# Side-chain edits in a minibinder against a PAS domain-containing protein

The target is a PAS domain-containing protein from Alcaligenaceae.

Target sequence: MHSTIDTRMLNIAQEAALHGIGPMSLGEALTAALILNRCDWLRERGYSIAEALDRIGPEWTARLREVERQFYDDVTQARLRFTFEILPHPADSGCFTLRLLEGGQEVGGGQFSTHGKVTRFTDEQSAYDEALATGRSWLVAKQAAVFPELSQ

Starting binder sequence: MTKDEALRALAAEFERQPGSPRVMELAEQAIRATSLEEIHRLFQAMFKTMEARGAHGLFDELDAIERRFIEAHLERAAQ

Every structure and effect described here comes from a computer prediction of the interface, not from measurement.

## Trial 1: Q44V/F47S/R67K

Q44V/F47S/R67K ranks better than the start and becomes the best design so far. On binder helix 3, Val44 gives up glutamine's hydrogen bond to the target's Arg45 backbone but adds packing against target Leu26. Ser47 trades phenylalanine's packing on target Leu26 and Arg55 for hydrogen bonds to target Tyr47 and Arg55.

On helix 4, Arg67 lies near the like charge of target Arg8, whereas Lys67 forms a salt bridge with target Glu28. Better polar pairing may outweigh the hydrogen bonding lost at binder His40 and Asp63, though no single edit can take the credit.

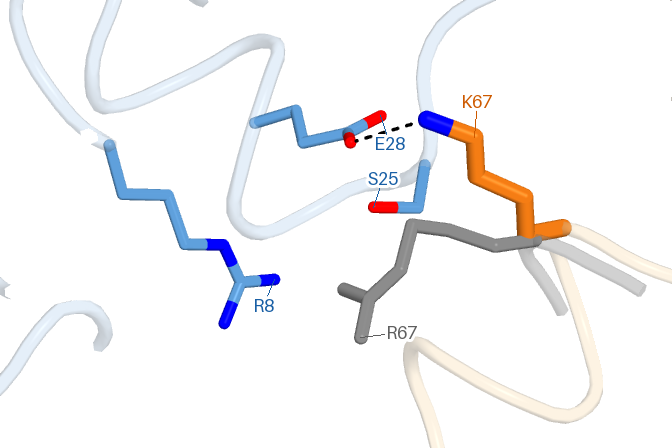
R67K is shown with the old side chain in gray, the new one in orange, and target Arg8, Ser25 and Glu28 in blue. Dashes in these pictures mark polar contacts in a single prediction; only those that persist from model to model count as bonds in the text.

## Trial 2: F43Y/E66Q

F43Y/E66Q is predicted to impair binding severely and is dropped. Binder Phe43 only grazes target Leu26, while Glu66 rests on target Ser25 and hydrogen-bonds to the Leu26 backbone. Neutral glutamine may be a weaker backbone partner, or tyrosine's hydroxyl may fit poorly. The variant cannot be placed reliably on the target, so its contacts are unknown.

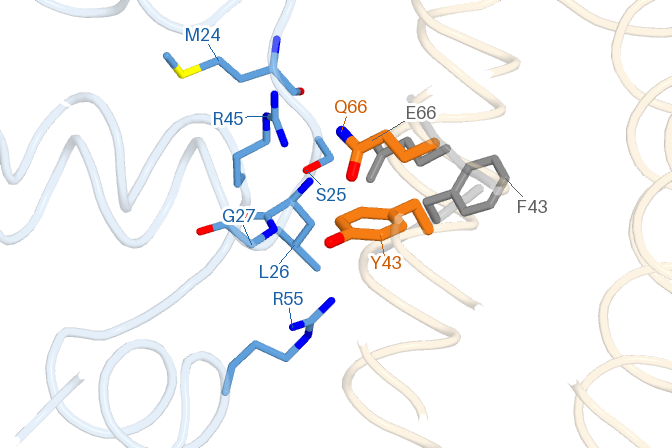
E66Q and F43Y are laid onto the earlier design's pose, near target Ser25, Leu26 and Arg45.

## Trial 3: S47Q/D63Y

With S47Q/D63Y the design ranks far worse, and neither edit is kept. Binder Ser47 and Asp63 both engage target Arg55, by a hydrogen bond and a salt bridge respectively, and Asp63 also bonds to the target's Gly27 backbone. No dependable complex emerges, plausibly because larger side chains crowd this polar site while removing its negative charge.

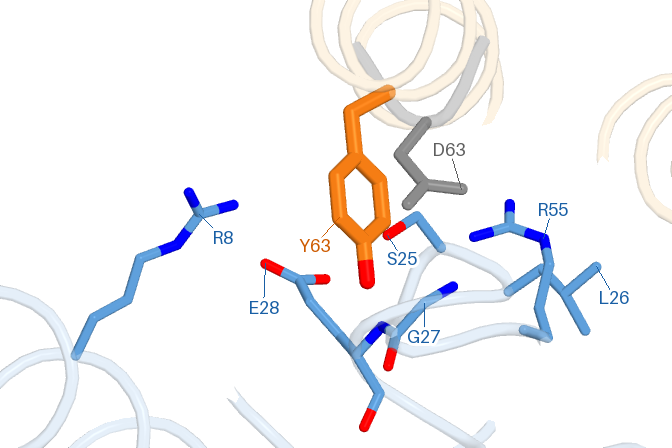
D63Y is overlaid on the earlier pose beside target Ser25, Gly27 and Arg55.

## Trial 4: A12E/F59A/K67R

A12E/F59A/K67R ranks far worse and is set aside. Binder Ala12, on helix 1, has no stable target contact, but Phe59 lies against target Arg55 and Lys67 pairs with target Glu28. Losing the aromatic ring, or restoring an arginine that earlier sat near target Arg8, could be costly. The variant's placement is too uncertain to tell.

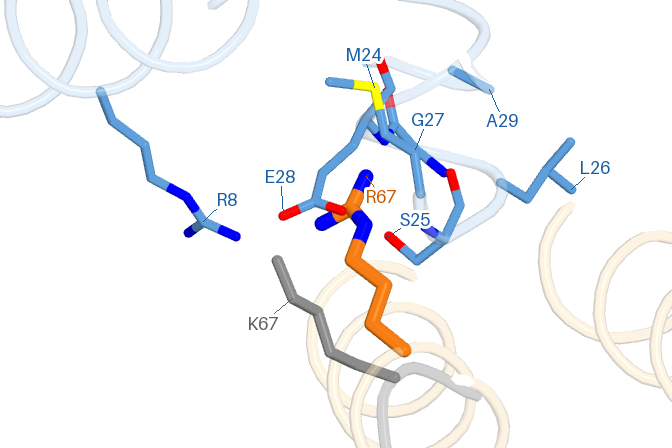
K67R appears on the earlier pose with target Arg8, Ser25 and Glu28.

## Trial 5: S47E/E66M

S47E/E66M is predicted to impair binding greatly, leaving the best design so far unchanged. Glutamate could in principle pair with target Arg55, but may be too long for the space that binder Ser47 occupies. Methionine cannot reproduce the hydrogen bond from binder Glu66 to the target's Leu26 backbone. Without a trustworthy pose, both explanations remain inferences.

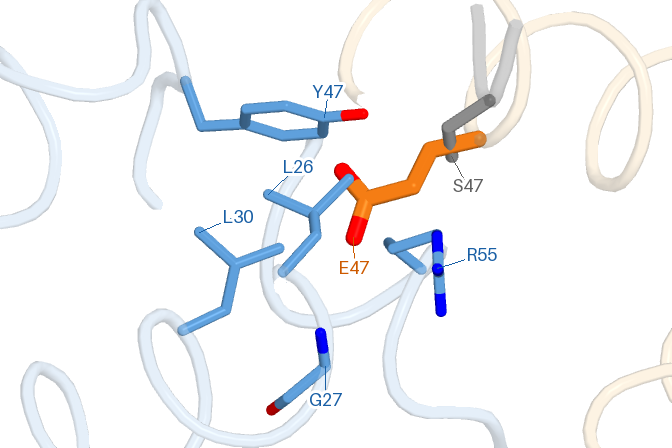
S47E is superimposed on the earlier pose among target Leu26, Tyr47 and Arg55.

## Trial 6: H40D/E51K/H56N

The H40D/E51K/H56N variant ranks far worse and is discarded. Binder His40 hydrogen-bonds to the target's Gly22 backbone and Arg45. Binder Glu51 bonds to target Tyr47 and lies against Arg55, while His56 only brushes target Asp54. The new arrangement is unresolved, but aspartate may miss histidine's backbone partner, and lysine would bring positive charge toward Arg55.

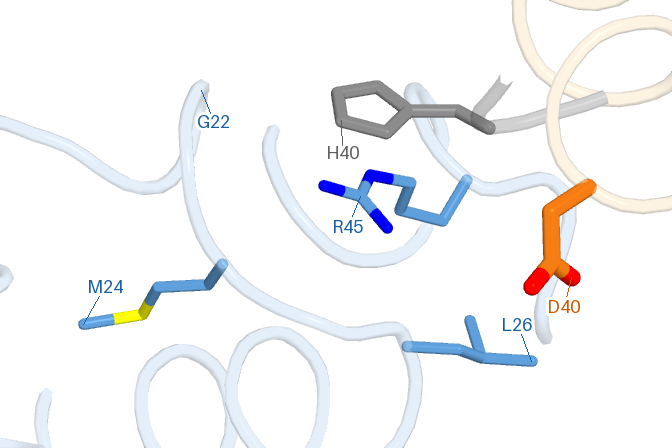
H40D is shown with target Gly22, Met24, Leu26 and Arg45.

## Trial 7: E51D/L62V

E51D/L62V ranks worse, so both edits are left behind. Binder Asp51 keeps glutamate's charge but loses its contacts with target Tyr47 and Arg55, suggesting that reach matters here. Val62 loses leucine's faint touch on Arg55. The salt bridge from binder Lys48 to the target's own Glu51 also disappears.

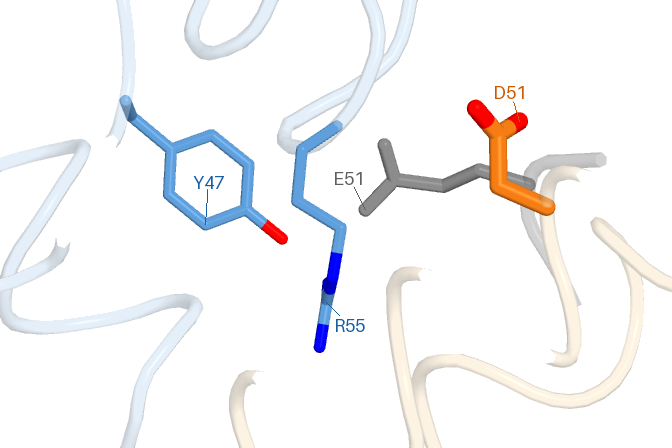
E51D is shown beside target Tyr47 and Arg55.

## Trial 8: K48W/E51I

K48W/E51I is predicted to impair binding sharply and is not retained. Binder Lys48 hydrogen-bonds to the target's Gly46 backbone and pairs with target Glu51, while binder Glu51 bonds to target Tyr47. The largely hydrophobic replacements probably cannot sustain this polar network, and the variant finds no convincing position on the target.

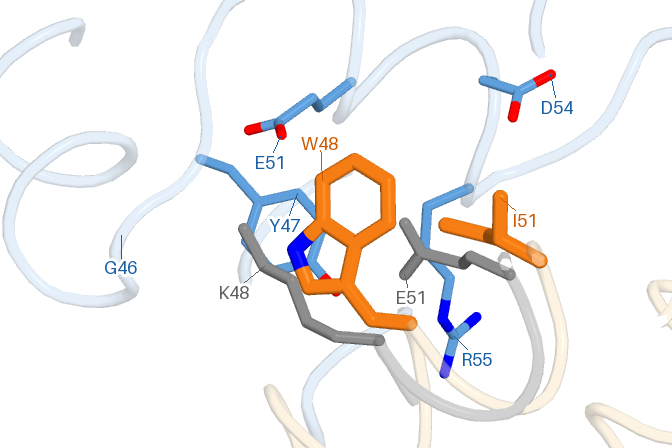
K48W and E51I are laid onto the earlier pose near target Gly46, Tyr47, Glu51 and Arg55.

## Trial 9: V44I/K48R

V44I/K48R is predicted to improve binding, and both edits are carried forward. Binder Ile44 still touches target Leu26, but now meets Arg45 in place of Tyr47. Arg48 preserves lysine's interactions with the target's Gly46 backbone, Tyr47 and Glu51. Both edits conserve the local chemistry, and such similar contacts do not clearly explain the gain.

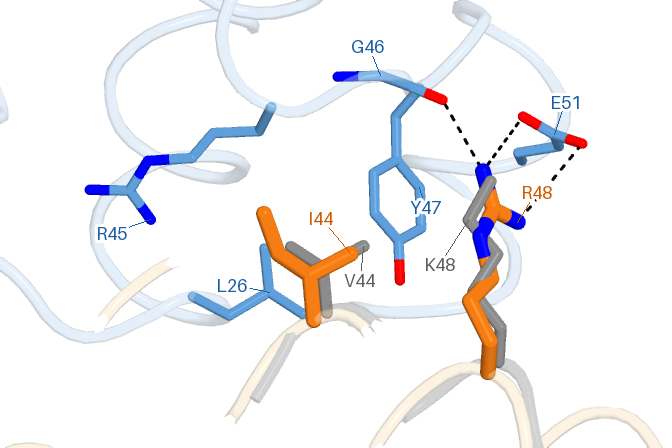
K48R and V44I appear with target Leu26, Arg45, Gly46, Tyr47 and Glu51.

## Trial 10: H40Y/I44A/K67V

H40Y/I44A/K67V ranks far worse than the trial 9 design, which stays in place. Binder Tyr40 retains the bond to the target's Gly22 backbone but loses the one to Arg45. Ala44 hardly reaches target Leu26 and Arg45. Val67 forfeits both the salt bridge to target Glu28 and a bond to the Pro23 backbone. Binder Glu51 also lets go of target Tyr47, so the cost is probably spread across the interface.

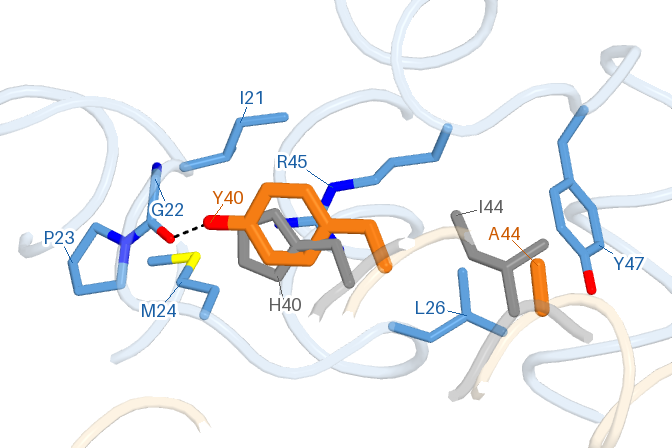
H40Y and I44A are shown with target Gly22, Leu26, Arg45 and Tyr47.

## Trial 11: E51F/I70R

Introducing E51F/I70R is predicted to impair binding heavily, and the pair is dropped. Phenylalanine cannot make binder Glu51's hydrogen bond to target Tyr47. Arginine puts a charge where binder Ile70 sits against the nonpolar side chains of target Pro23 and Met24. Either mismatch could explain why no reliable complex is predicted.

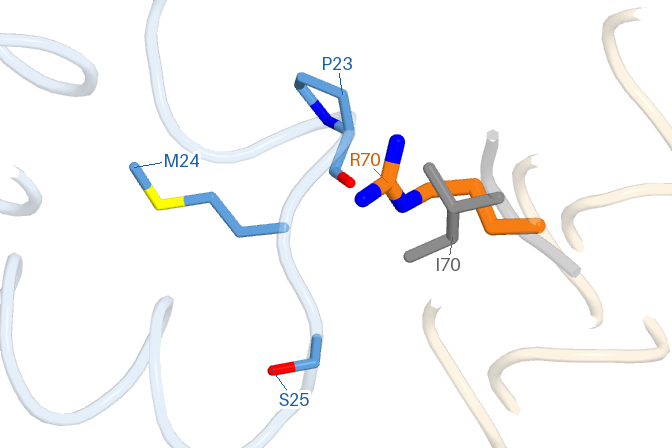
I70R is shown beside target Pro23, Met24 and Ser25.

## Trial 12: H40I/D63Q

H40I/D63Q ranks far worse and goes no further. Isoleucine's side chain cannot make binder His40's hydrogen bonds to target Gly22 and Arg45, and glutamine lacks the charge that pairs binder Asp63 with target Arg55. The variant's pose is uncertain, but it likely weakens a polar anchor on each helix.

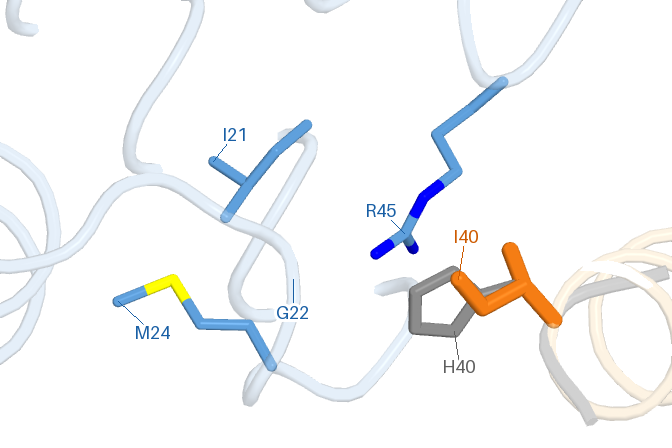
H40I is overlaid on the earlier pose with target Ile21, Gly22, Met24 and Arg45.

## Trial 13: I44V/R53H

I44V/R53H ranks better and becomes the best design so far. Binder Val44 packs against target Leu26 and Arg45 just as isoleucine does, and neither residue at binder position 53 makes lasting contact with the target. Elsewhere, binder Glu51 gains a salt bridge with target Arg55, while Ser47 loses its bond to target Tyr47 and Asp63 its packing on target Ser25. The new bridge may account for the gain, but it cannot be traced to either edit alone.

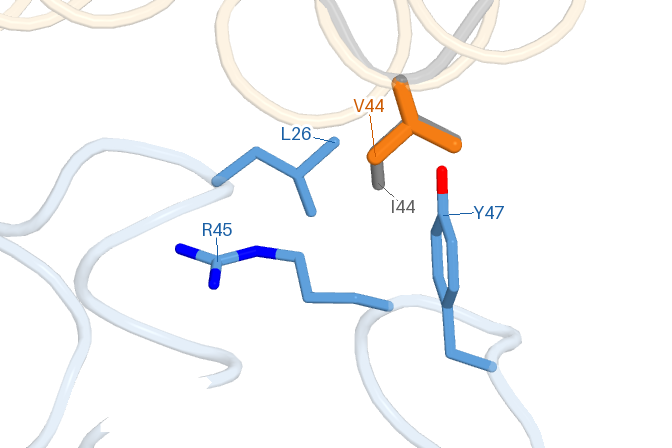
I44V appears among target Leu26, Arg45 and Tyr47.

## Trial 14: E51Y/D63N

E51Y/D63N is predicted to impair binding severely, so the trial 13 design stands. Binder Glu51 and Asp63 each form a salt bridge with target Arg55, and both replacements are neutral. Lost charge pairing is a likely cause, although tyrosine's bulk may contribute and there is no dependable pose to inspect.

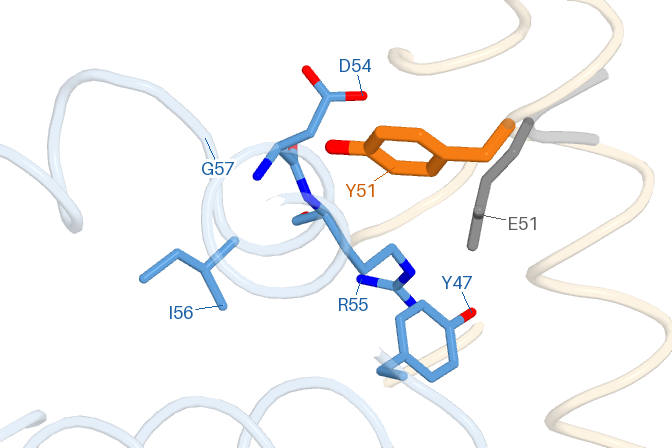
E51Y is placed on the earlier pose near target Tyr47, Asp54 and Arg55.

## Trial 15: V44M/D63L/E66H

With V44M/D63L/E66H the binder ranks far worse, and none of the edits is kept. Binder Asp63 and Glu66 hydrogen-bond to the target backbone at Gly27 and Leu26. These residues begin a helix, where exposed backbone amides generally welcome acidic side chains. Removing both acids may undo that fit, and methionine may overfill binder Val44's space, but the variant's placement is unresolved.

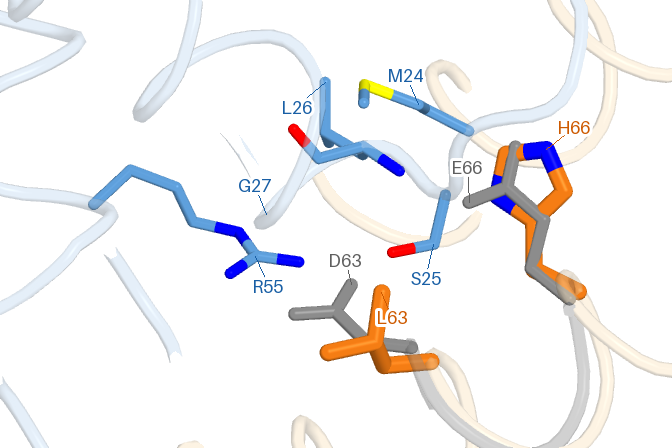
D63L and E66H are laid onto the earlier pose beside target Ser25, Leu26, Gly27 and Arg55.

## Trial 16: I70W/L74W

I70W/L74W is predicted to impair binding and is set aside. Binder Ile70 covers target Pro23 and Met24, whereas Trp70 shifts to Gly22 and Pro23. Trp74 loses leucine's contact with Pro23. Although binder Asp63 regains its packing on target Ser25, Leu36 and His40 lose theirs on Gly22, suggesting that the large rings disturb the fit around this target loop.

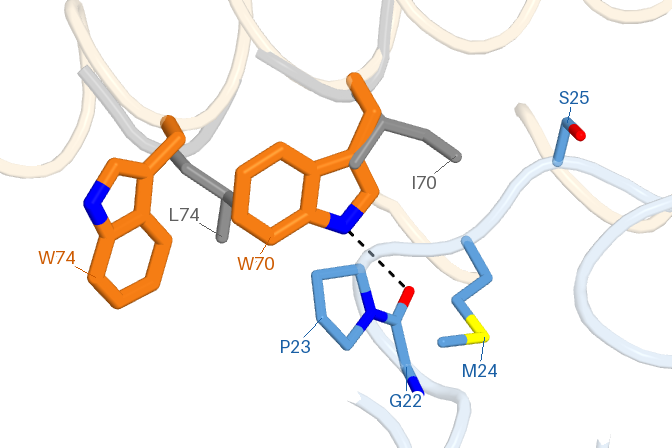
I70W and L74W are shown with target Gly22, Pro23, Met24 and Ser25.

## Trial 17: L62F/L74K

L62F/L74K ranks worse and is not adopted. Binder Phe62, like leucine, only skims target Arg55. Lys74 scarcely meets target Pro23, against which Leu74 packs. Losing that hydrophobic contact is the most visible explanation, though the edits are not tested separately.

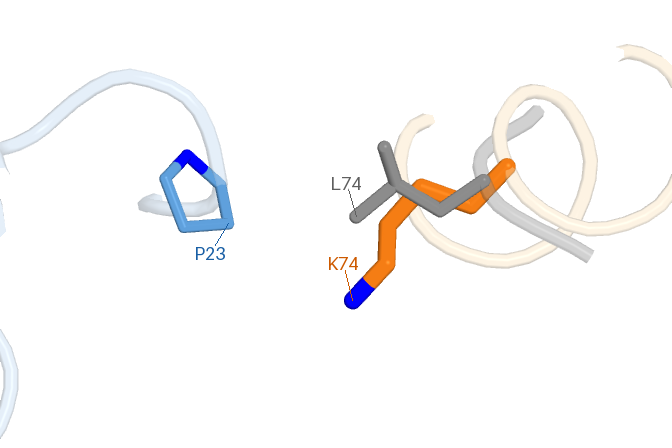
L74K is shown next to target Pro23.

## The best design overall

The trial 13 design is the best of the series and ranks far better than the start. It carries Q44V/F47S/K48R/R53H/R67K, and its interface is predicted with confidence.

Final binder sequence: MTKDEALRALAAEFERQPGSPRVMELAEQAIRATSLEEIHRLFVAMSRTMEAHGAHGLFDELDAIEKRFIEAHLERAAQ

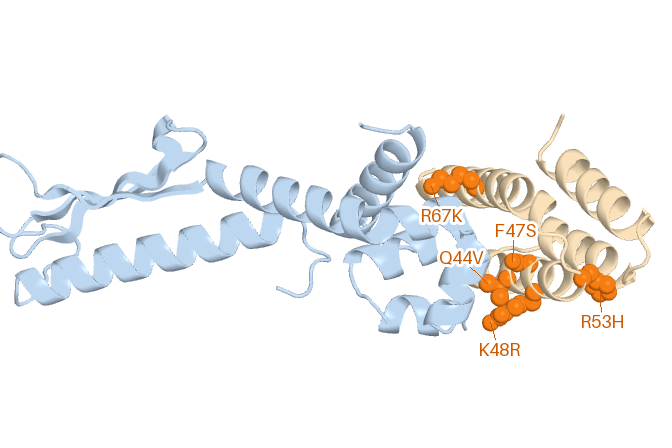
The whole final complex is shown with the target in pale blue, the binder in pale orange, and side chains that differ from the start as orange spheres.

## What this target wants from a binder

The predictions favor a polar network on binder helices 3 and 4, supported by modest hydrophobic packing. Because every trial combines edits, the preferences at single positions are inferences.

Around target Arg55, they favor the binder acids Glu51 and Asp63, a small hydrogen-bonding Ser47 and an aromatic Phe59. Asp63 and Glu66 also hold the backbone at the start of the target's helix. Positive side chains suit binder position 48, where arginine or lysine pairs with target Glu51, and position 67, where lysine pairs with target Glu28. Binder His40 links target Gly22 and Arg45 through hydrogen bonds.

For packing, the predictions favor valine or isoleucine at binder position 44 against target Leu26, and the aliphatic Leu36, Ile70 and Leu74 along the target's Gly22 to Met24 loop. They disfavor variants that neutralize the interface acids, shorten binder Glu51, replace His40, enlarge Ser47, or put bulky rings or positive charges at positions 70 and 74.